# Reading a minibinder's interface with a glycosyltransferase

The target is a glycosyltransferase, or possibly one domain of it, from an unclassified Rogerhendrixvirus: MGTMKVPSLPIAEGIVPIPRVIHQVWVGGQPPYWVRQLWLRWDAFGVKNDFEVRRWTDNNTEHTISWRVAQEHNLTAVQMADFLRIEILALQGGLYMDSDTMPLRDLSSWVGLRPGWLAHGQSWLNSGEPTVSNAMIGMPKGTAFMSELFEHAVKALDRGVKNTFDIAGPKAYRRLLTDDMGIEVAHEDAFPAFREKQKRAERSLGRPMTVDELKVMYPAARVAHLSAESWVEGKIERRALDV

The starting design is a 94-residue minibinder: MKPIITFMKEGDEAKIAVVEYNDDYSISKVARELKGKVSYKKMKKFAKENNFTSSASGESDDDYMMAIAFSSLKDAEKAFEKLEEFLKEDKEDD

Computed backbone of the complex, before any changes:
């Protein structure tokens, strides 16, 4: 019976603010041009709104526990990114934003002395409670939630779990989240998950939506999670993102 | 809004530009640019030597993007001119 040694991520004592740092991840090769264009928008956001933007790539993650786990278990890039965001938020805190997101509005109300938070998922549980997303996350460093989640994810790999969502994806987050942890699930209006409405609109337009169009569709949203189908497949030109 | 000097690695070359942007964070103009064999390491050294605020991470000598923030377009363009001078000098060392 082989069991990977489960590293413990540190847990902070006392109240720790969510720092004004945005973390983004892209591993498994060079980020494509459209990702780098979105990253440039995040750089501009950071300059305007006084956020530091940190990027985690193949070139600066070899020291991480997540990298070691990925090598030992032959994880996909997506799976490694799921581990990395947990590790980064546990060690540093801040805001994690998937690389296929675009800033719409300021994030100052989502950092500082406030509860950690997860974006709303795309659906609701039978209990009436929301599902969660790991695409956009705000955390102080050193939460028990991040530490327990990372440990759970490593144990899932040791047990042979194959489904990405169950290892360190949204289902793992929802399974471990309890009311007494004080972690907030953000209202879906603030951080809308991937939506059929947006996907349908972009197919009709034959192009990505502009920021103004996204702001109309999501009048309260801080961040847009863009449709991967329209961007990844390369079927829709990305001219609206280039000036 | 405050302009940025961007570095974008493209294989063994890089695109470096002075970028202005709109209130919606889209790029409004690329005021200056150059393309060439410029390393991330050289850009880090440039930013450090001039005490510019950059997004350069950790101890890594190689990465895909860097941003350097400035208070004004005038300052960014002056810094870009310094960068051009800096790159000429470093070519002789490599």
């Amino acid at each position: 019976m082989g069991t990977m040694k489960v590293p413990s991520l540190p847990i902070a004592e006392g109240i720790v603010p969510i720092p004004r740092v945005i973390h983004q991840v892209w591993v498994g090769g060079q980020p494509p041009y459209w990702v780098r264009q979105l990253w440039l928008r995040w750089d501009a956001f950071g300059v305007k709104n006084d956020f530091e933007v940190r990027r985690w790539t193949d070139n600066n993650t070899e020291h991480t526990i997540s990298w070691r786990v990925a090598q030992e278990h032959n994880l996909t890039a997506v799976q490694m990114a799921d581990f990395l965001r947990i590790e980064i938020l546990a060690l540093q805190g801040g805001l994690y934003m998937d690389s296929d997101t675009m800033p719409l509005r300021d994030l100052s109300s989502w950092v500082g002395l406030r509860p950690g938070w997860l974006a709303h998922g795309q659906s609701w549980l039978n209990s009436g409670e929301p599902t969660v997303s790991n695409a956009m996350i705000g955390m102080p460093k050193g939460t028990a939630f991040m530490s327990e989640l990372f440990e759970h994810a490593v144990k899932a790999l040791d047990r042979g779990v194959k489904n990405t969502f169950d290892i360190a994806g949204p289902k793992a987050y929802r399974r471990l989240l309890t009311d007494d942890m004080g972690i907030e699930v953000a209202h879906e209006d603030a951080f809308p998950a991937f939506r059929e409405k947006q996907k349908r609109a972009e197919r009709s337009l034959g192009r990505p939506m502009t920021v103004d169009e996204l702001k109309v569709m999501y009048p309260a949203a801080r961040v847009a999670h863009l449709s991967a189908e329209s961007w990844v497949e390369g079927k829709i030109e990305r001219r609206a993102l280039d000036v | 809004m405050k302009p940025i000097i961007t570095f974008m690695k493209e294989g063994d070359e890089a695109k470096i530009a002075v970028v202005e942007y709109n209130d919606d964070y889209s790029i409004s103009k690329v005021a200056r640019e150059l393309k060439g064999k410029v390393s991330y390491k050289k850009m880090k050294k440039f930013a450090k030597e001039n005490n510019f605020t950059s997004s350069a991470s950790g101890e890594s000598d190689d990465d895909y993007m860097m941003a350097i923030a400035f208070s004004s377009l005038k300052d960014a363009e002056k810094a870009f001119e310094k960068l051009e001078e800096f790159l000429k000098e470093d070519k002789e060392d490599d």

The site centers on a target helix carrying R36, L40, A44 and V47, which lies against the binder's strands. Nearby are target strand residue V53, loop residues Q30, P31, T57, N59 and N60, and V211 and V243 from later in the chain.

All structures and effects here come from a prediction model, and real binding may differ. Each mutant is compared with the reference, the best design so far, beginning with the starting design.

## K9S

Binder K9, on the first strand, only grazes target Q30 and R36. Following K9S, how does binding compare with the reference?

Prediction: It is far worse. The model cannot place this mutant confidently. Such slight contacts do not explain the loss, though serine may support the strand less well.

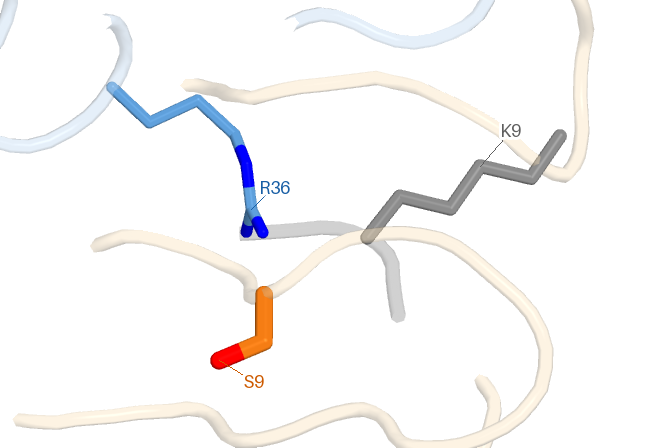
K9S overlaid on the reference pose near target R36, with the old side chain gray, the new one orange and target residues blue. Each close-up shows one of several predicted models, with close polar atoms joined by dashes; only those that persist from model to model count as bonds in the text.

## K2R

Binder K2, in the opening loop, rests against target V47. What verdict would you give K2R?

Prediction: Very unfavorable; binding drops sharply. No reliable pose emerges. Arginine keeps the charge, so its broader tip may be the difficulty.

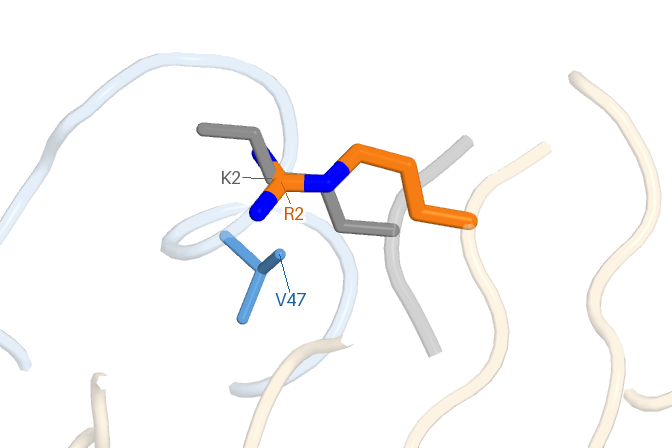
K2R beside target V47.

## G36A

Binder G36, on the third strand, has no lasting contact with the target. How does G36A change affinity?

Prediction: It probably lowers it. Alanine makes no steady contact either, while binder I4 loses its packing on target V47 and binder D63 its hydrogen bond to target N60. The added methyl may shift the binder's fold.

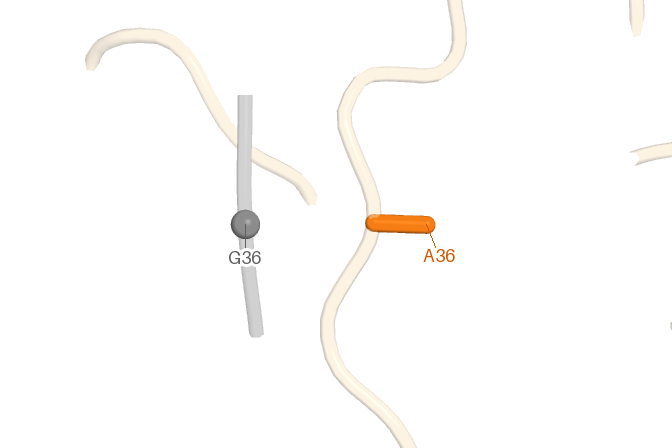
G36A, with no target residue near enough to draw.

## Y64V

Binder Y64, in a loop, lies against target Q30, P31 and T57. Weaker or stronger: the binder with Y64V?

Prediction: Much weaker. The complex becomes uncertain. Aromatic rings pack well on proline, and valine is probably too short to cover this patch.

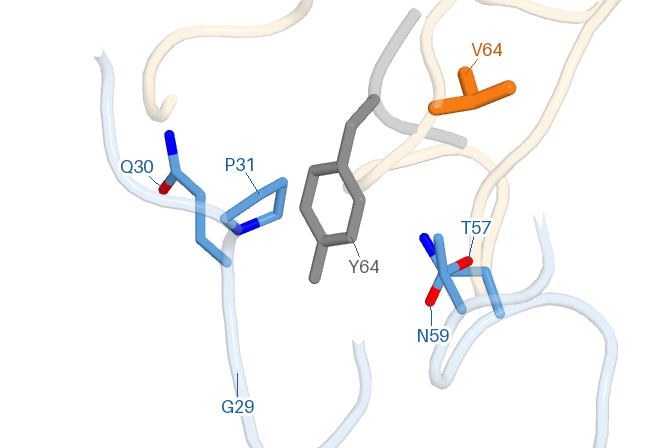
Y64V overlaid on the reference pose near target Q30, P31 and T57.

## K2Y

Binder K2 meets target V47 with a slender, flexible side chain. Does K2Y strengthen binding?

Prediction: No, binding gets much weaker. The model finds no dependable arrangement. Like arginine, tyrosine ends in a wide, flat group that may fit poorly here.

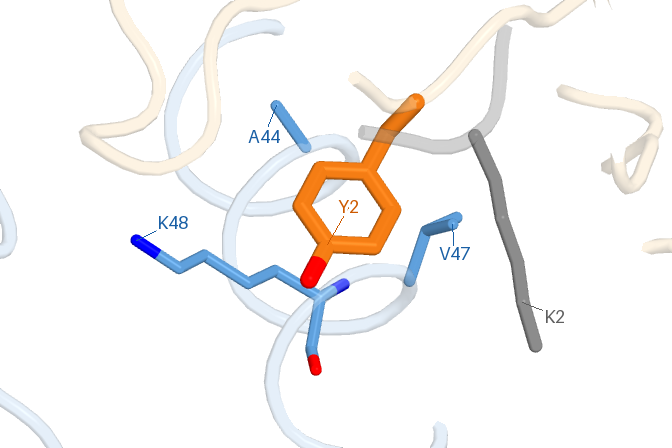
K2Y overlaid on the reference pose near target A44, V47 and K48.

## E10K

Binder E10, on the first strand, brushes target Q30 and R36. How does the binder fare after E10K?

Prediction: It binds far worse than the reference. Its position is unresolved. Reversing the charge could turn attraction to R36 into repulsion, though the original contact is faint.

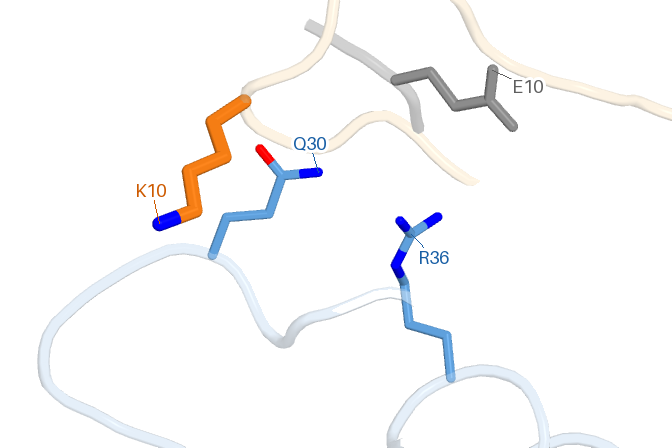
E10K overlaid on the reference pose near target Q30 and R36.

## T6E

Binder T6, also on the first strand, packs against target L40. What is your verdict on T6E?

Prediction: Strongly unfavorable; binding goes down. No trustworthy pose remains. Threonine suits a strand and offers leucine a methyl group, whereas glutamate probably forces a charge against a nonpolar surface.

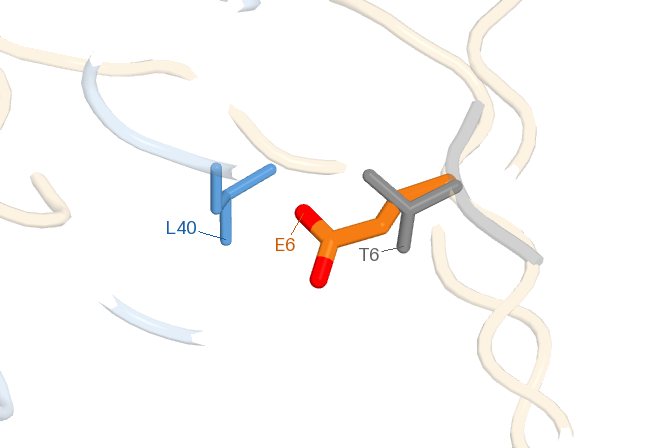
T6E overlaid on the reference pose near target L40.

## D24I

Binder D24, in a loop, sits against target V211. What does D24I do to affinity?

Prediction: It probably lowers it greatly. The mutant has no convincing placement. Isoleucine looks like a natural partner for valine, but the loop may need aspartate to hold its shape.

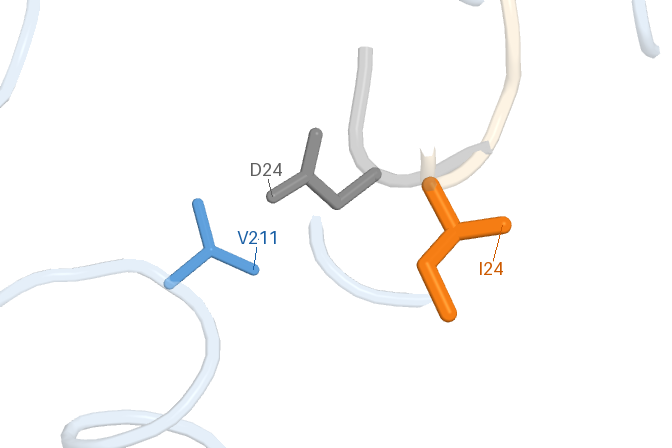
D24I overlaid on the reference pose near target V211.

## Y64K

The ring of binder Y64 covers target Q30, P31 and T57. Is the binder weaker or stronger with Y64K?

Prediction: Far weaker. The model cannot settle on a complex. Lysine has the length valine lacks, suggesting that reach cannot replace a broad ring.

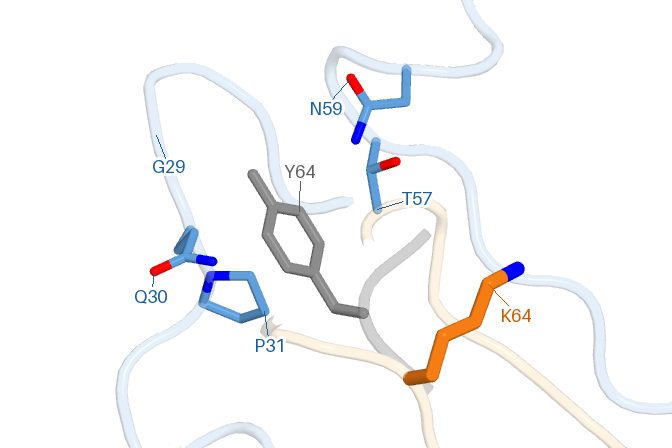
Y64K near target Q30, P31 and T57.

## S28D

Binder S28, on the third strand, makes no consistent target contact. Does S28D tighten binding?

Prediction: No, binding weakens greatly. The pose is uncertain, and the contacts offer no explanation. The starting design remains the reference.

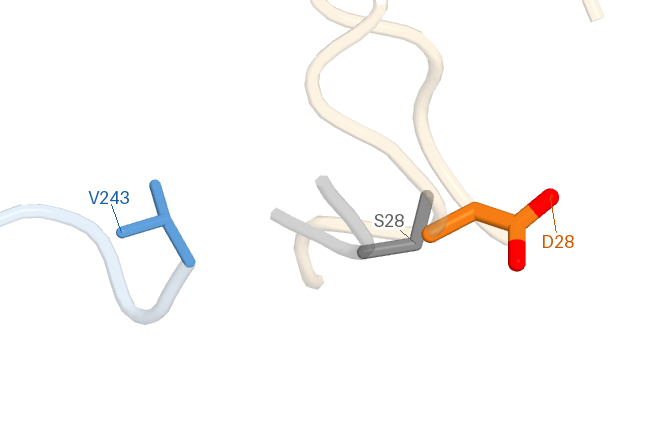
S28D near target V243.

## S55I

Binder S55, in a loop, makes only glancing contact with target V53. Following S55I, how does binding compare?

Prediction: It is better than the reference. I55 now packs against V53, probably because its larger, nonpolar side chain covers surface that serine leaves open. S55I is carried forward in the new reference.

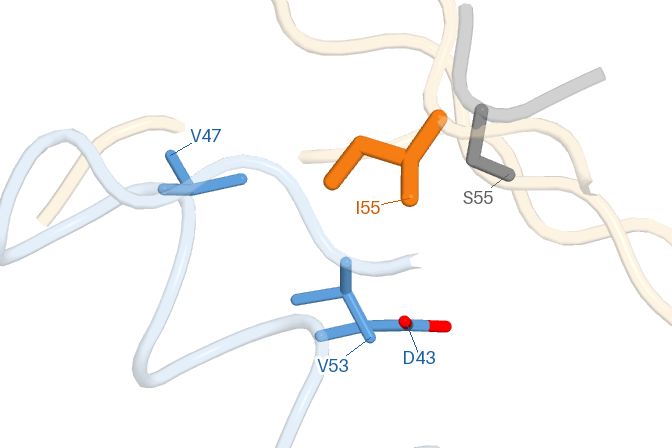
S55I among target D43, V47 and V53.

## I4V

Binder I4, on the first strand, leans on target V47. How would you judge I4V?

Prediction: Neutral; binding is about flat. The shorter valine hardly reaches V47. Meanwhile, binder M1 gains packing on target A44, and the backbones of binder I55 and D62 gain hydrogen bonds to target V53 and N59, respectively. These gains may offset the loss. The reference keeps I4.

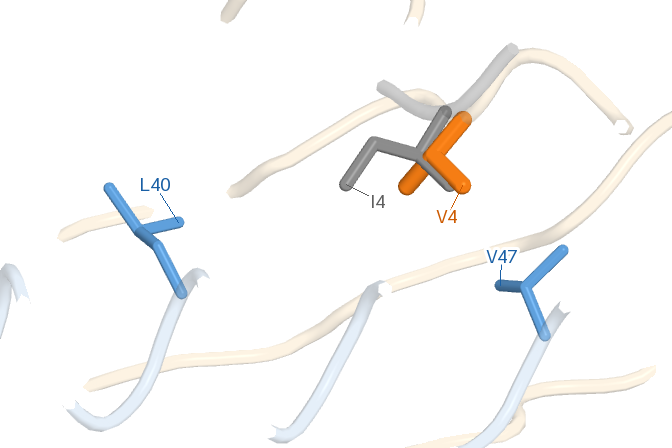
I4V near target L40 and V47.

## Y64K alongside I55

In the current reference, binder Y64 touches target N59 as well as Q30, P31 and T57. How does Y64K affect affinity here?

Prediction: It probably lowers it sharply. Again the binder has no reliable position. The packing gained at I55 apparently cannot make up for losing the ring.

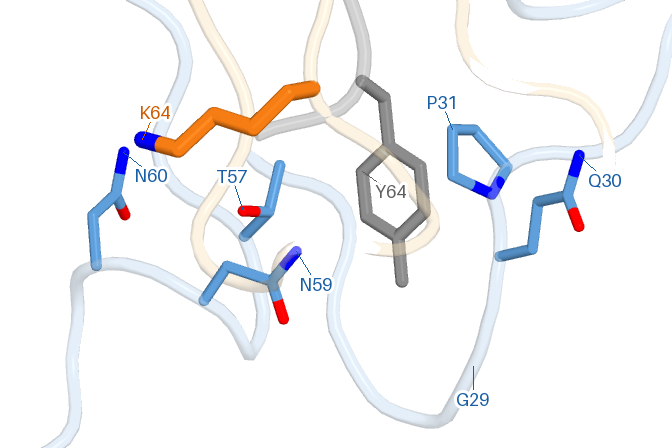
Y64K overlaid on the reference pose near target Q30, P31, T57 and N59.

## Y64H

Binder Y64 spreads its phenol ring across target Q30, P31, T57 and N59. Weaker or stronger with Y64H?

Prediction: Much weaker. No confident complex forms. Histidine is aromatic but smaller and more polar. With the valine and lysine mutants, this suggests that the patch needs a large, mostly nonpolar face.

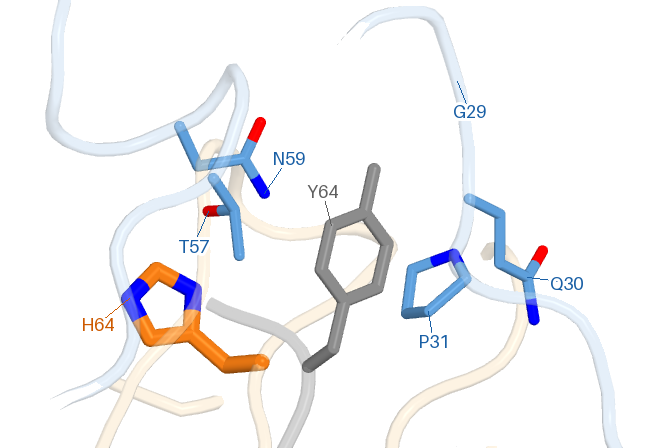
Y64H overlaid on the reference pose near target Q30, P31, T57 and N59.

## M8R

Binder M8, on the first strand, lies against target R36. Does M8R strengthen binding?

Prediction: No, it becomes far weaker. The model cannot locate the binder reliably. Methionine can pack along arginine without adding charge, whereas a second arginine probably repels it.

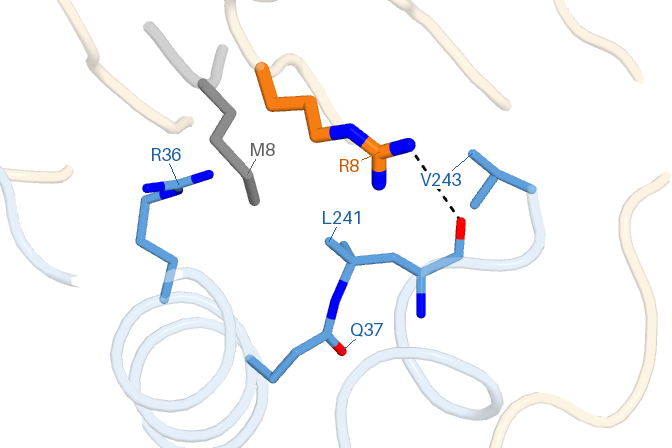
M8R near target R36, Q37, L241 and V243.

## D63E

Binder D63, in a loop, hydrogen-bonds to target T57 and N60 and packs against T57. How does the binder compare after D63E?

Prediction: It binds better than the reference. E63 gives up T57 but keeps the hydrogen bond to N60 and now packs against that residue too. Backbone hydrogen bonds appear from binder K9 to target R36, binder I55 to target V53, and binder D62 to target N59, while binder Y64 loses its packing on N59. The extra methylene may let the loop sit more comfortably with the same charge. D63E is kept.

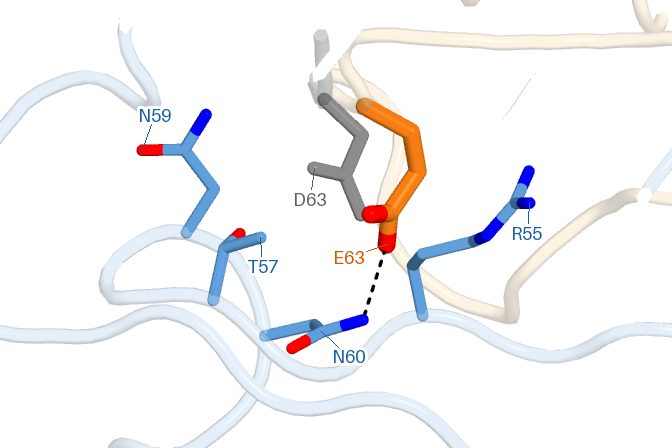
D63E near target R55, T57, N59 and N60.

## The resulting design

The best design overall carries S55I and D63E: MKPIITFMKEGDEAKIAVVEYNDDYSISKVARELKGKVSYKKMKKFAKENNFTSIASGESDDEYMMAIAFSSLKDAEKAFEKLEEFLKEDKEDD

It is predicted to bind far better than the starting design, with a confidently modelled interface.

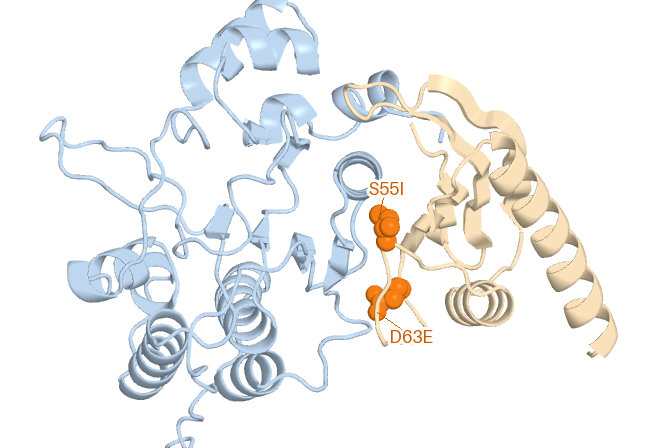
The whole final complex, with the target pale blue, the binder pale orange and the changed side chains as orange spheres.

## What this target wants from a binder

The predictions favor largely uncharged strand side chains against the target helix. Binder T6, M8 and M65 cover target L40, while binder I4, Y21 and A69 meet target V47. Valine is tolerated at position 4. A nonpolar side chain at 55 adds packing, with isoleucine reaching target D43 and V47 in the final model as its backbone pairs with target V53.

In the binder's loops, the predictions favor tyrosine at 64 over target Q30, P31 and T57, and glutamate at 63 against target N60. Binder Y25 nestles among target R41, A44, F45, K48 and P103 and hydrogen-bonds to N49, while binder D23 forms a salt bridge with target K48. Neither Y25 nor D23 is varied, so their importance is inferred from contacts alone.

The predictions disfavor new positive charge near target R36, glutamate against target L40, smaller or charged replacements for binder Y64, and wide side chains at binder position 2. They also favor keeping binder K9, D24, S28 and G36, a reminder that residues with little or no target contact can still matter.